# Pairing a minibinder with a strand of an NAD(P)H-binding protein

A tyrosine marks this site on the NAD(P)H-binding protein of Ligilactobacillus salivarius. It sits in a strand, flanked by helices, whose backbone offered hydrogen bonds to a 63-residue minibinder. All structures and changes in binding described here were computed, not measured.

Target sequence: MRKQIRKADVDAVYLNSMSSPADTASVVQALEKAGVKRLLGATIAGVEDEVPYELATWTKNSLPASYIKGEYDSAKIVRDSNLDYTLLRLTWLFNDESDREYELVPSGVEFADAEVSRQAVTQAILDILNGEESEYVRKSFGLGKPNTHYGKPSFY

Starting binder: MKKDIKLLIIQFLDFPDRKNGKSRRSRSFEVTLVNLNRDGFRFTRKINKVSSAKDLDRILLSL

Backbone model:
């Protein structure tokens, strides 16, 4: 009698932090072993050198260098995997239950948005998973609030 | 979309604000299963507090 290979009954995974490359690698390996292909990874704006100088400088002054390096290394781990990934390069987060406004900025385009609500990030995840996979799979997007091209988040 | 999507959410629990300040080493995270449809997150949840990536392997393979 041939044993069946068990696969997880999960359609997609959202990983809300990519600051630890070791944990990111463990998640990728676990998904590959379980036969789960679809991963949405939340990383930070700047991992593709796409953020304008003033905002990028604000970010470097606000986050530890080791944290930023960890995000960069984790993004490479995900890109090098066989997963059907989408990387979301998040800008600075705030809470506003009435704000679901966002835009997605593809790789190779300057990403100048300085802020986005957590509620808008939730909306983006919903829209991506309900949308056409070919638009999002194995791609990376800056995720921010339109018309927030500030040198630092407005709430700092 | 006509079918619910089973979405697994992996969340870190032990650090205050990794995107907005000093980070702390995280040792634990939650795993939540939600159902997603066109109108939003229709949740059915299963929450496990996970202290290491090795525990995550076991949890994923048990689903």
């Amino acid at each position: 009698m041939r044993k069946q290979i068990r696969k997880a009954d999960v359609d997609a995974v959202y990983l809300n932090s990519m600051s630890s490359p070791a944990d990111t690698a463990s998640v990728v390996q676990a998904l590959e072993k379980a036969g789960v292909k679809r991963l949405l990874g939340a990383t930070i704006a700047g991992v593709e050198d796409e953020v304008p100088y003033e905002l990028a400088t604000w970010t470097k002054n606000s986050l530890p260098a080791s944290y930023i390096k960890g995000e960069y290394d984790s993004a490479k781990i995900v890109r090098d995997s066989n997963l059907d990934y989408t990387l979301l390069r998040l800008t600075w987060l705030f809470n506003d239950e009435s704000d679901r406004e966002y835009e997605l900025v593809p790789s190779g385009v300057e990403f100048a948005d300085a802020e986005v609500s957590r509620q808008a990030v939730t909306q983006a995840i919903l829209d991506i998973l309900n949308g056409e996979e070919s638009e999002y799979v194995r791609k990376s997007f800056g995720l921010g609030k339109p018309n927030t091209h500030y040198g630092k988040p407005s709430f700092y | 979309m006509k079918k619910d999507i089973k979405l697994l959410i992996i969340q870190f629990l032990d650090f205050p604000d990794r995107k907005n300040g000093k980070s702390r080493r995280s040792r634990s995270f939650e795993v939540t299963l939600v159902n997603l449809n066109r109108d939003g997150f229709r949740f059915t949840r299963k929450i496990n507090k996970v202290s290491s990536a090795k525990d995550l392997d076991r949890i994923l393979l048990s689903l």

The binder's first strand paired with target residues D11 to N16, including that tyrosine, Y14. Its helix lay along target S26 to A34, and its second strand reached target L126 and L129. Below, residues belong to the binder unless marked as the target's.

## The paired strand and its flanks

Round 1 introduced L8V/F12P/R25E. In the first strand, L8 rested against target V13, while F12 touched target S17 and bonded through its backbone to target N16. R25, in a loop, had no steady partner. The predicted interaction gained greatly in strength over the starting design, and this variant became the parent sequence.

The pose shifted. V8 kept the strand pairing and met target V10, P12 gave up the backbone bond, and E25 hydrogen-bonded to target S26. A better-seated strand or the new loop contact may have helped, but the replacements cannot be credited separately.

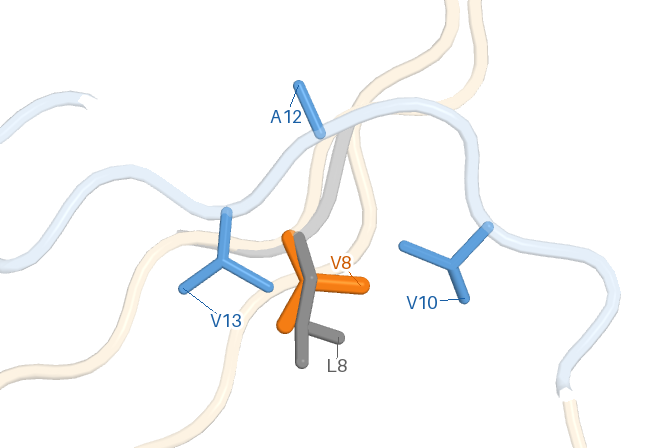
L8V, with the old side chain gray, the new one orange, and target V10, A12 and V13 blue. Throughout, dashed lines are the polar contacts of just the one model drawn; a bond that most other predictions lack is treated as absent in the text.

Round 2 combined V8I, beside target V10, with G40A, at a third-strand glycine that grazed target L126. Following these replacements, the binder was predicted to bind less tightly. I8 added target V13 and A40 gained nothing, while L61 lost a backbone bond to target R6. The extra bulk may have disturbed the fit.

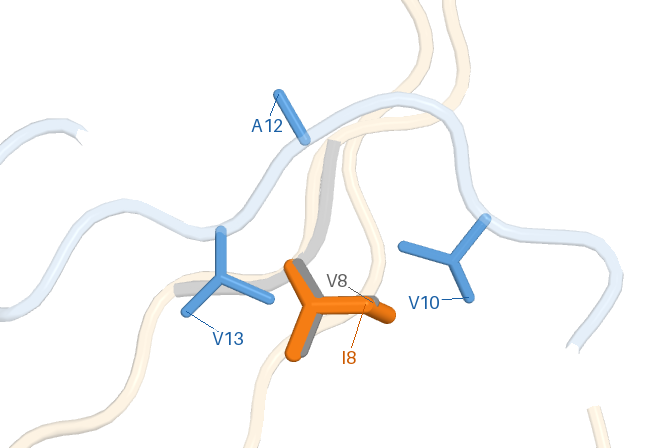
V8I beside target V10, A12 and V13.

Round 3 made R18L/S23T/L60F. In the loop, R18 touched target S66 and S23 hydrogen-bonded to target S20 and A22; helical L60 lay against target L31 and A34. With these introduced, modelled binding weakened. F60 reached more hydrophobic surface, but L18 and T23 largely let go, which probably outweighed it.

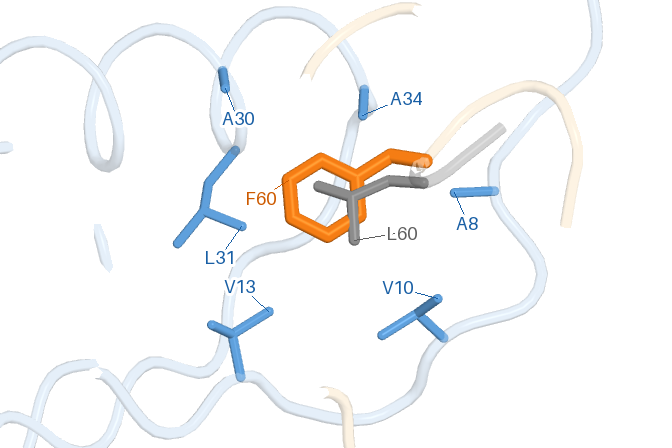
L60F among target V13, A30, L31 and A34.

Round 4 tried I10V/R24V. The strand's I10 contacted target V13, L15 and V27, and the loop's R24 made a backbone bond to target S20. Binding rose in the model, and this became the parent sequence.

V10 kept its backbone pairing and its contact with target L15, whereas V24 only brushed the surface. P16 now settled against target S19 and Y67, and K6 gained a bond to the backbone of target D9. Smaller side chains may have let neighbouring segments sit closer.

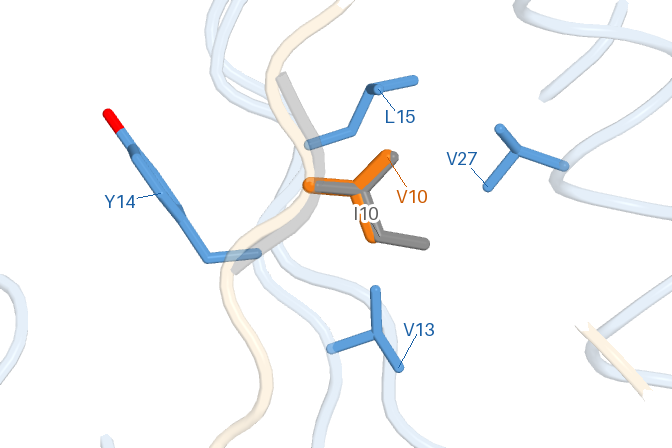
I10V near target V13, Y14, L15 and V27.

Round 5, S23L/D57Q, replaced the hydrogen-bonding loop serine and a helix aspartate lying against target A30 and K33. The prediction was a loss. Q57 kept both contacts, but L23 retained only target P21, making the missing hydroxyl the likelier cause.

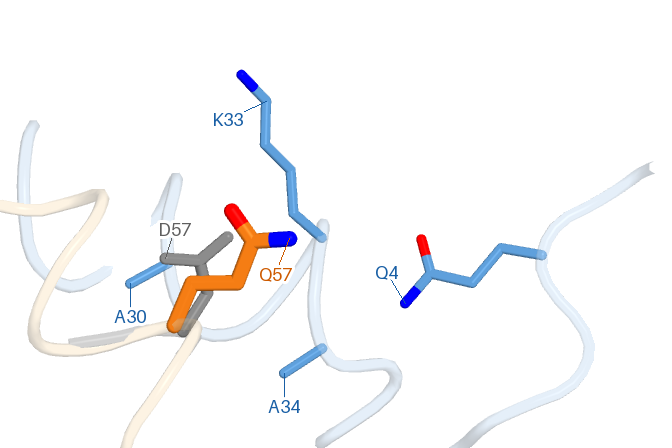
D57Q beside target A30, K33 and A34.

## The start of the strand and the surrounding sheet

Round 6 introduced K6W/G40W. Besides pairing through its backbone, K6 formed a salt bridge with target D9; G40 lay near target L126. The modelled interaction lost much of its strength against the parent sequence. W6 kept the pairing but traded the salt bridge for contact with target I5, W40 found no partner, and L7 left target V13 and L129. Both lost charge and added bulk could have contributed.

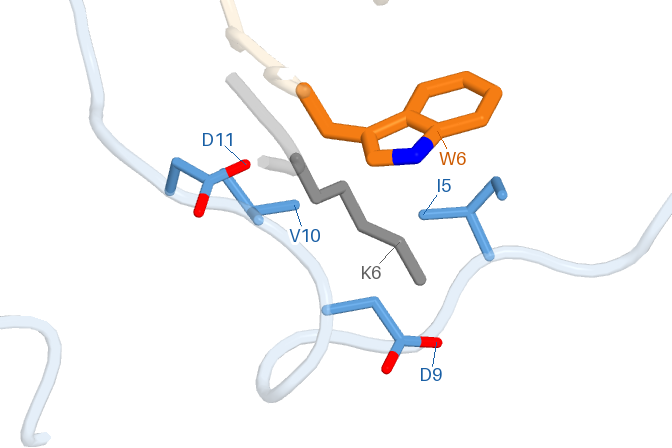
K6W with target I5, D9, V10 and D11.

Round 7, R27F/N35E, changed loop and second-strand residues that had no lasting target contact. Afterwards, the binder was expected to bind far less tightly. Neither new side chain engaged the target, and although I5 and P16 lost contacts, the interface offered no direct explanation.

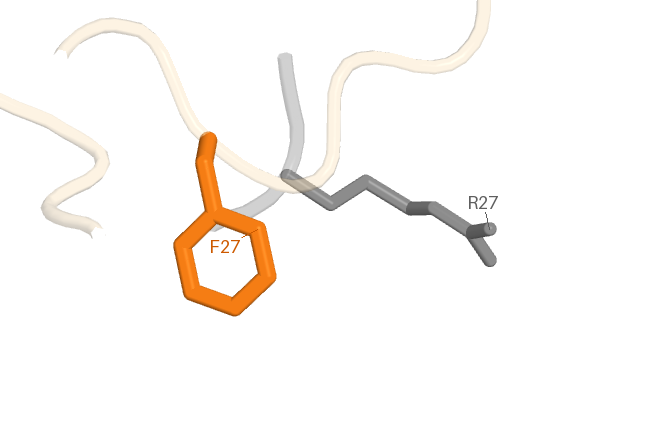
R27F, with the old binder laid onto the new pose and no target residue close enough to draw.

Round 8 made K2R/K6I/L61E. K2 was free of the target, K6 held the salt bridge, and helical L61 nestled against target R6, K7, A8 and A34. With these in place, predicted binding weakened sharply, and no reliable pose emerged. Losing a charge pair and a hydrophobic contact together was a plausible cause.

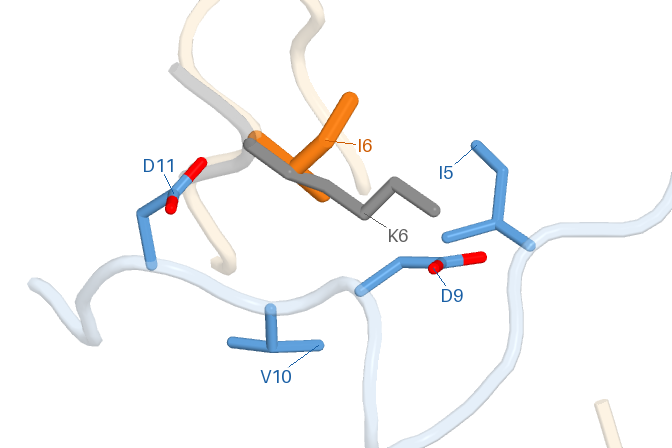
K6I near target I5, D9, V10 and D11.

Round 9 tried K6I/E25D/R38K, changing the same lysine along with E25, bonded to target S26, and loop residue R38, bonded to target N130. Computed binding dropped steeply, again without a trustworthy pose. The recurrence cast suspicion on K6I, though the conservative replacements could also have broken hydrogen bonds.

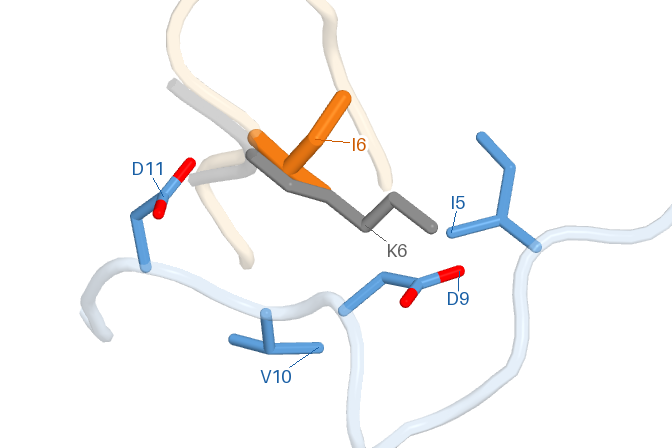
K6I alongside target D9, V10 and D11.

Round 10, V31I/G40A, enlarged a second-strand valine with no steady target contact and the glycine near target L126. The prediction was a large loss. Neither new residue held the target, while K6 and P16 shed contacts. Strain within the binder's sheet was possible, but the contacts did not establish it.

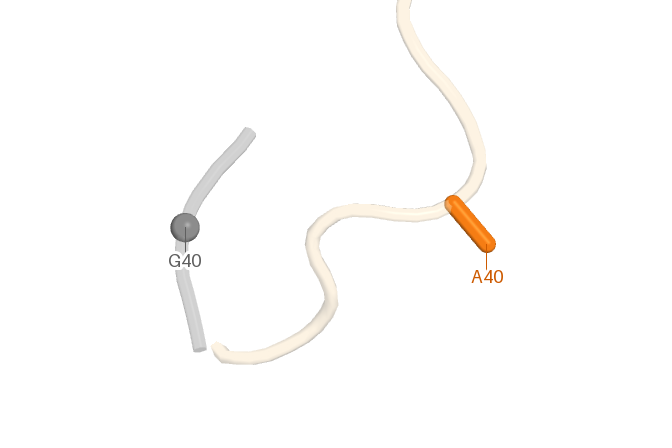
G40A, with the old binder overlaid on the new pose and no target residue within drawing range.

Round 11 introduced K2Y/L60M, at the unengaged K2 and at L60, which now touched target V10 and A34. The predicted interaction lost considerable strength. Y2 reached target L126, D127 and N130, and M60 moved to target V13 and V36. However, K6 lost its backbone bond to target A12 and L7 left target L129, suggesting that the new contacts came at the strand's expense.

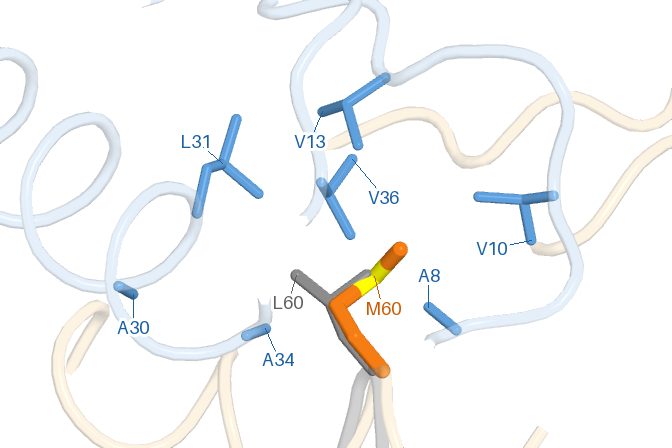
L60M among target V10, V13, A34 and V36.

Round 12 made I9G/S23N. I9 lay against target Y14, and S23 tied the loop to target S20 and A22. Following these replacements, the binder was predicted to bind much less tightly and could not be placed with confidence. Glycine removes the side chain and tends to destabilize strands, and asparagine may not have reproduced serine's bonding geometry.

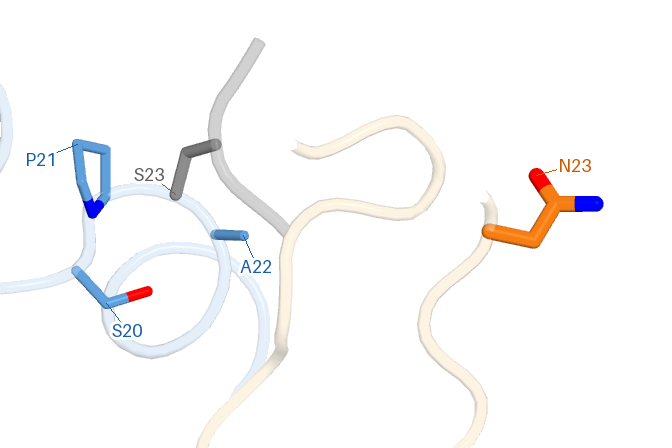
S23N laid onto the earlier pose, beside target S20, P21 and A22.

## The target helix from T122 to N130

Round 13 combined N37K/G40A/F41E. N37 made a backbone bond to target N130, G40 skimmed target L126, and third-strand F41 covered target T122 and L126. Once these were introduced, modelled binding weakened greatly. The pose shifted, K37 lost the bond, E41 approached target E97, and the K6 salt bridge broke. Exchanging aromatic packing for charge repulsion probably contributed.

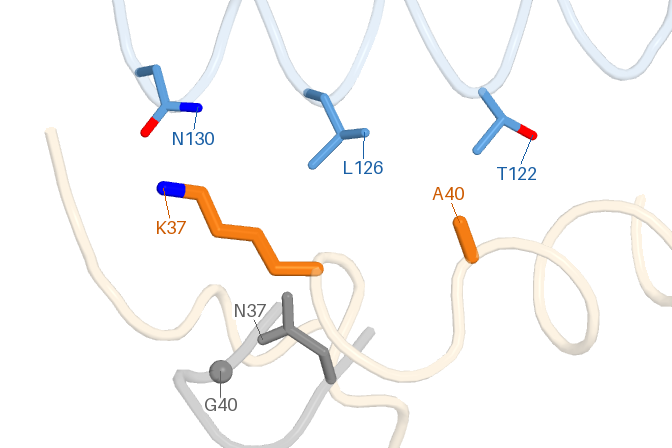
N37K and G40A near target T122, L126 and N130, with the old binder laid onto the new pose.

Round 14 tried L7A/F41Q, replacing that phenylalanine and the leucine that contacted target A12, V13 and L129. Binding fell in the model. A7 scarcely reached target A12, Q41 disengaged, and L36 lost target L129, consistent with too little hydrophobic cover over this helix.

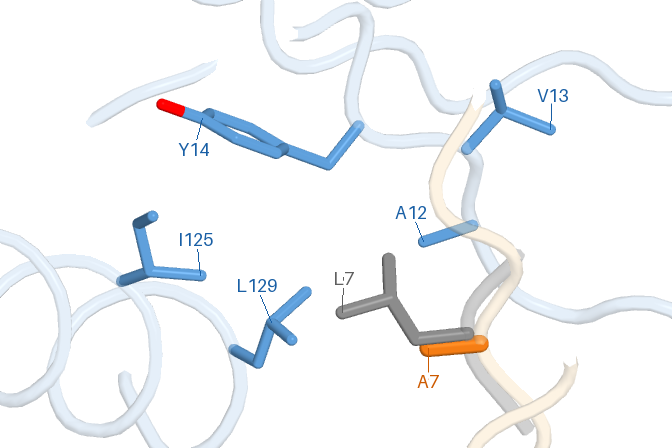
L7A among target A12, V13, I125 and L129.

## Along the paired strand

Round 15, K6F/Q11V, changed the partner of target D9 and a glutamine hydrogen-bonded to target N16. The computed verdict was a large loss, with no dependable pose. Neither new side chain can form those polar interactions, which may have loosened both ends of the strand.

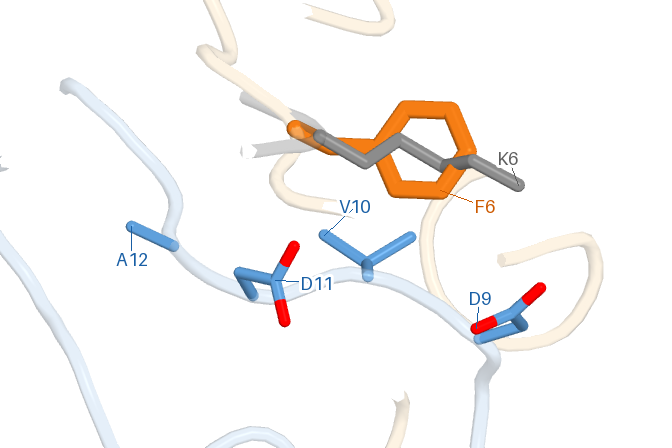
K6F laid onto the earlier pose, near target D9, V10, D11 and A12.

Round 16 introduced I5V/A53T. I5 touched target D11, L129 and N130, and helical A53 touched target S26. The modelled interaction lost a great deal of strength. V5 exchanged target N130 for target L126, T53 kept its partner, and P16 left target S19 and Y67. These modest changes did not readily explain so large a loss.

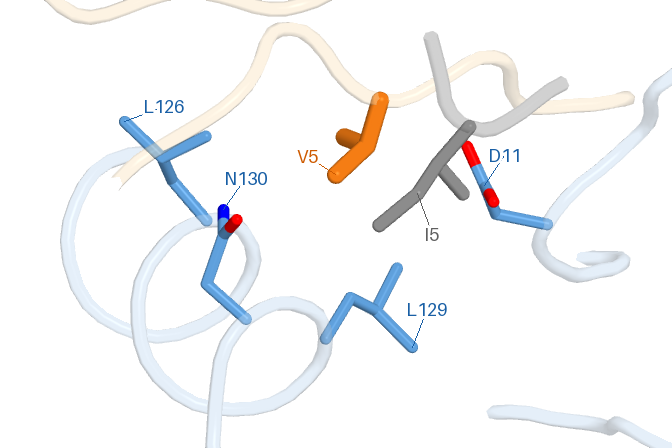
I5V with target D11, L126, L129 and N130.

Round 17 made Q11D/P16I. Q11 bonded to target N16, and the loop's P16 rested on target S19, S20 and Y67. Following this pair, the binder was expected to bind less tightly. D11 preserved the hydrogen bond while I16 lost its hold, pointing to the proline's packing or loop shape as the likelier casualty.

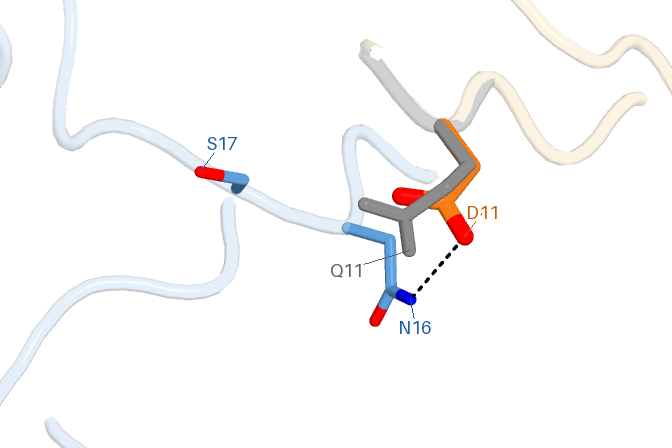
Q11D beside target N16 and S17.

Round 18 combined V10H/F41N/L61Q. V10 met target L15, F41 met target T122 and L126, and L61 met target R6 to A8 and A34. With these introduced, predicted binding weakened severely, leaving no credible pose. Polar side chains were probably ill suited to these largely nonpolar contacts.

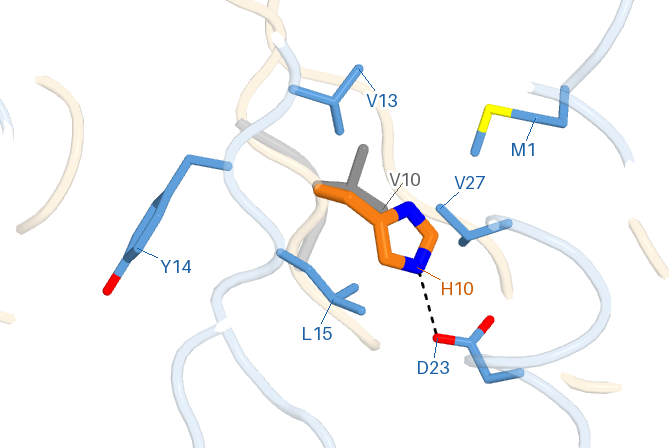
V10H among target V13, Y14, L15 and V27.

## The whole interface

The best design came from round 4 and carried L8V/I10V/F12P/R24V/R25E. It was predicted to bind far better than the start, with a confidently modelled interface.

Final binder: MKKDIKLVIVQPLDFPDRKNGKSVESRSFEVTLVNLNRDGFRFTRKINKVSSAKDLDRILLSL

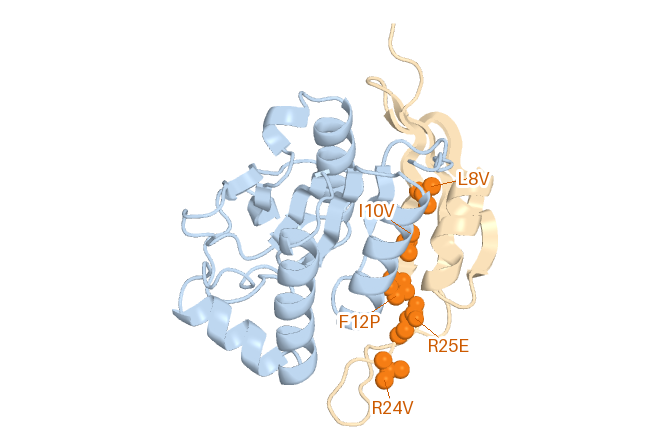
The final complex, with the target pale blue, the binder pale orange, and side chains differing from the start as orange spheres.

Because replacements always came in groups, preferences at single positions remain inferences. The predictions favor a strand paired with target D11 to N16, carrying lysine at 6 for target D9, substantial aliphatic side chains at 5, 7 and 9, compact valines at 8 and 10, and a hydrogen-bonding residue at 11. Beyond it, they favor prolines at 12 and 16 and serine at 23. On the flanks, they favor hydrophobic L36 and F41 against target L126, and leucines at 60 and 61 against target A34. They argue against hydrophobic replacements at 6, enlarging G40, making the packing residues polar, and adding peripheral contacts at the cost of strand pairing.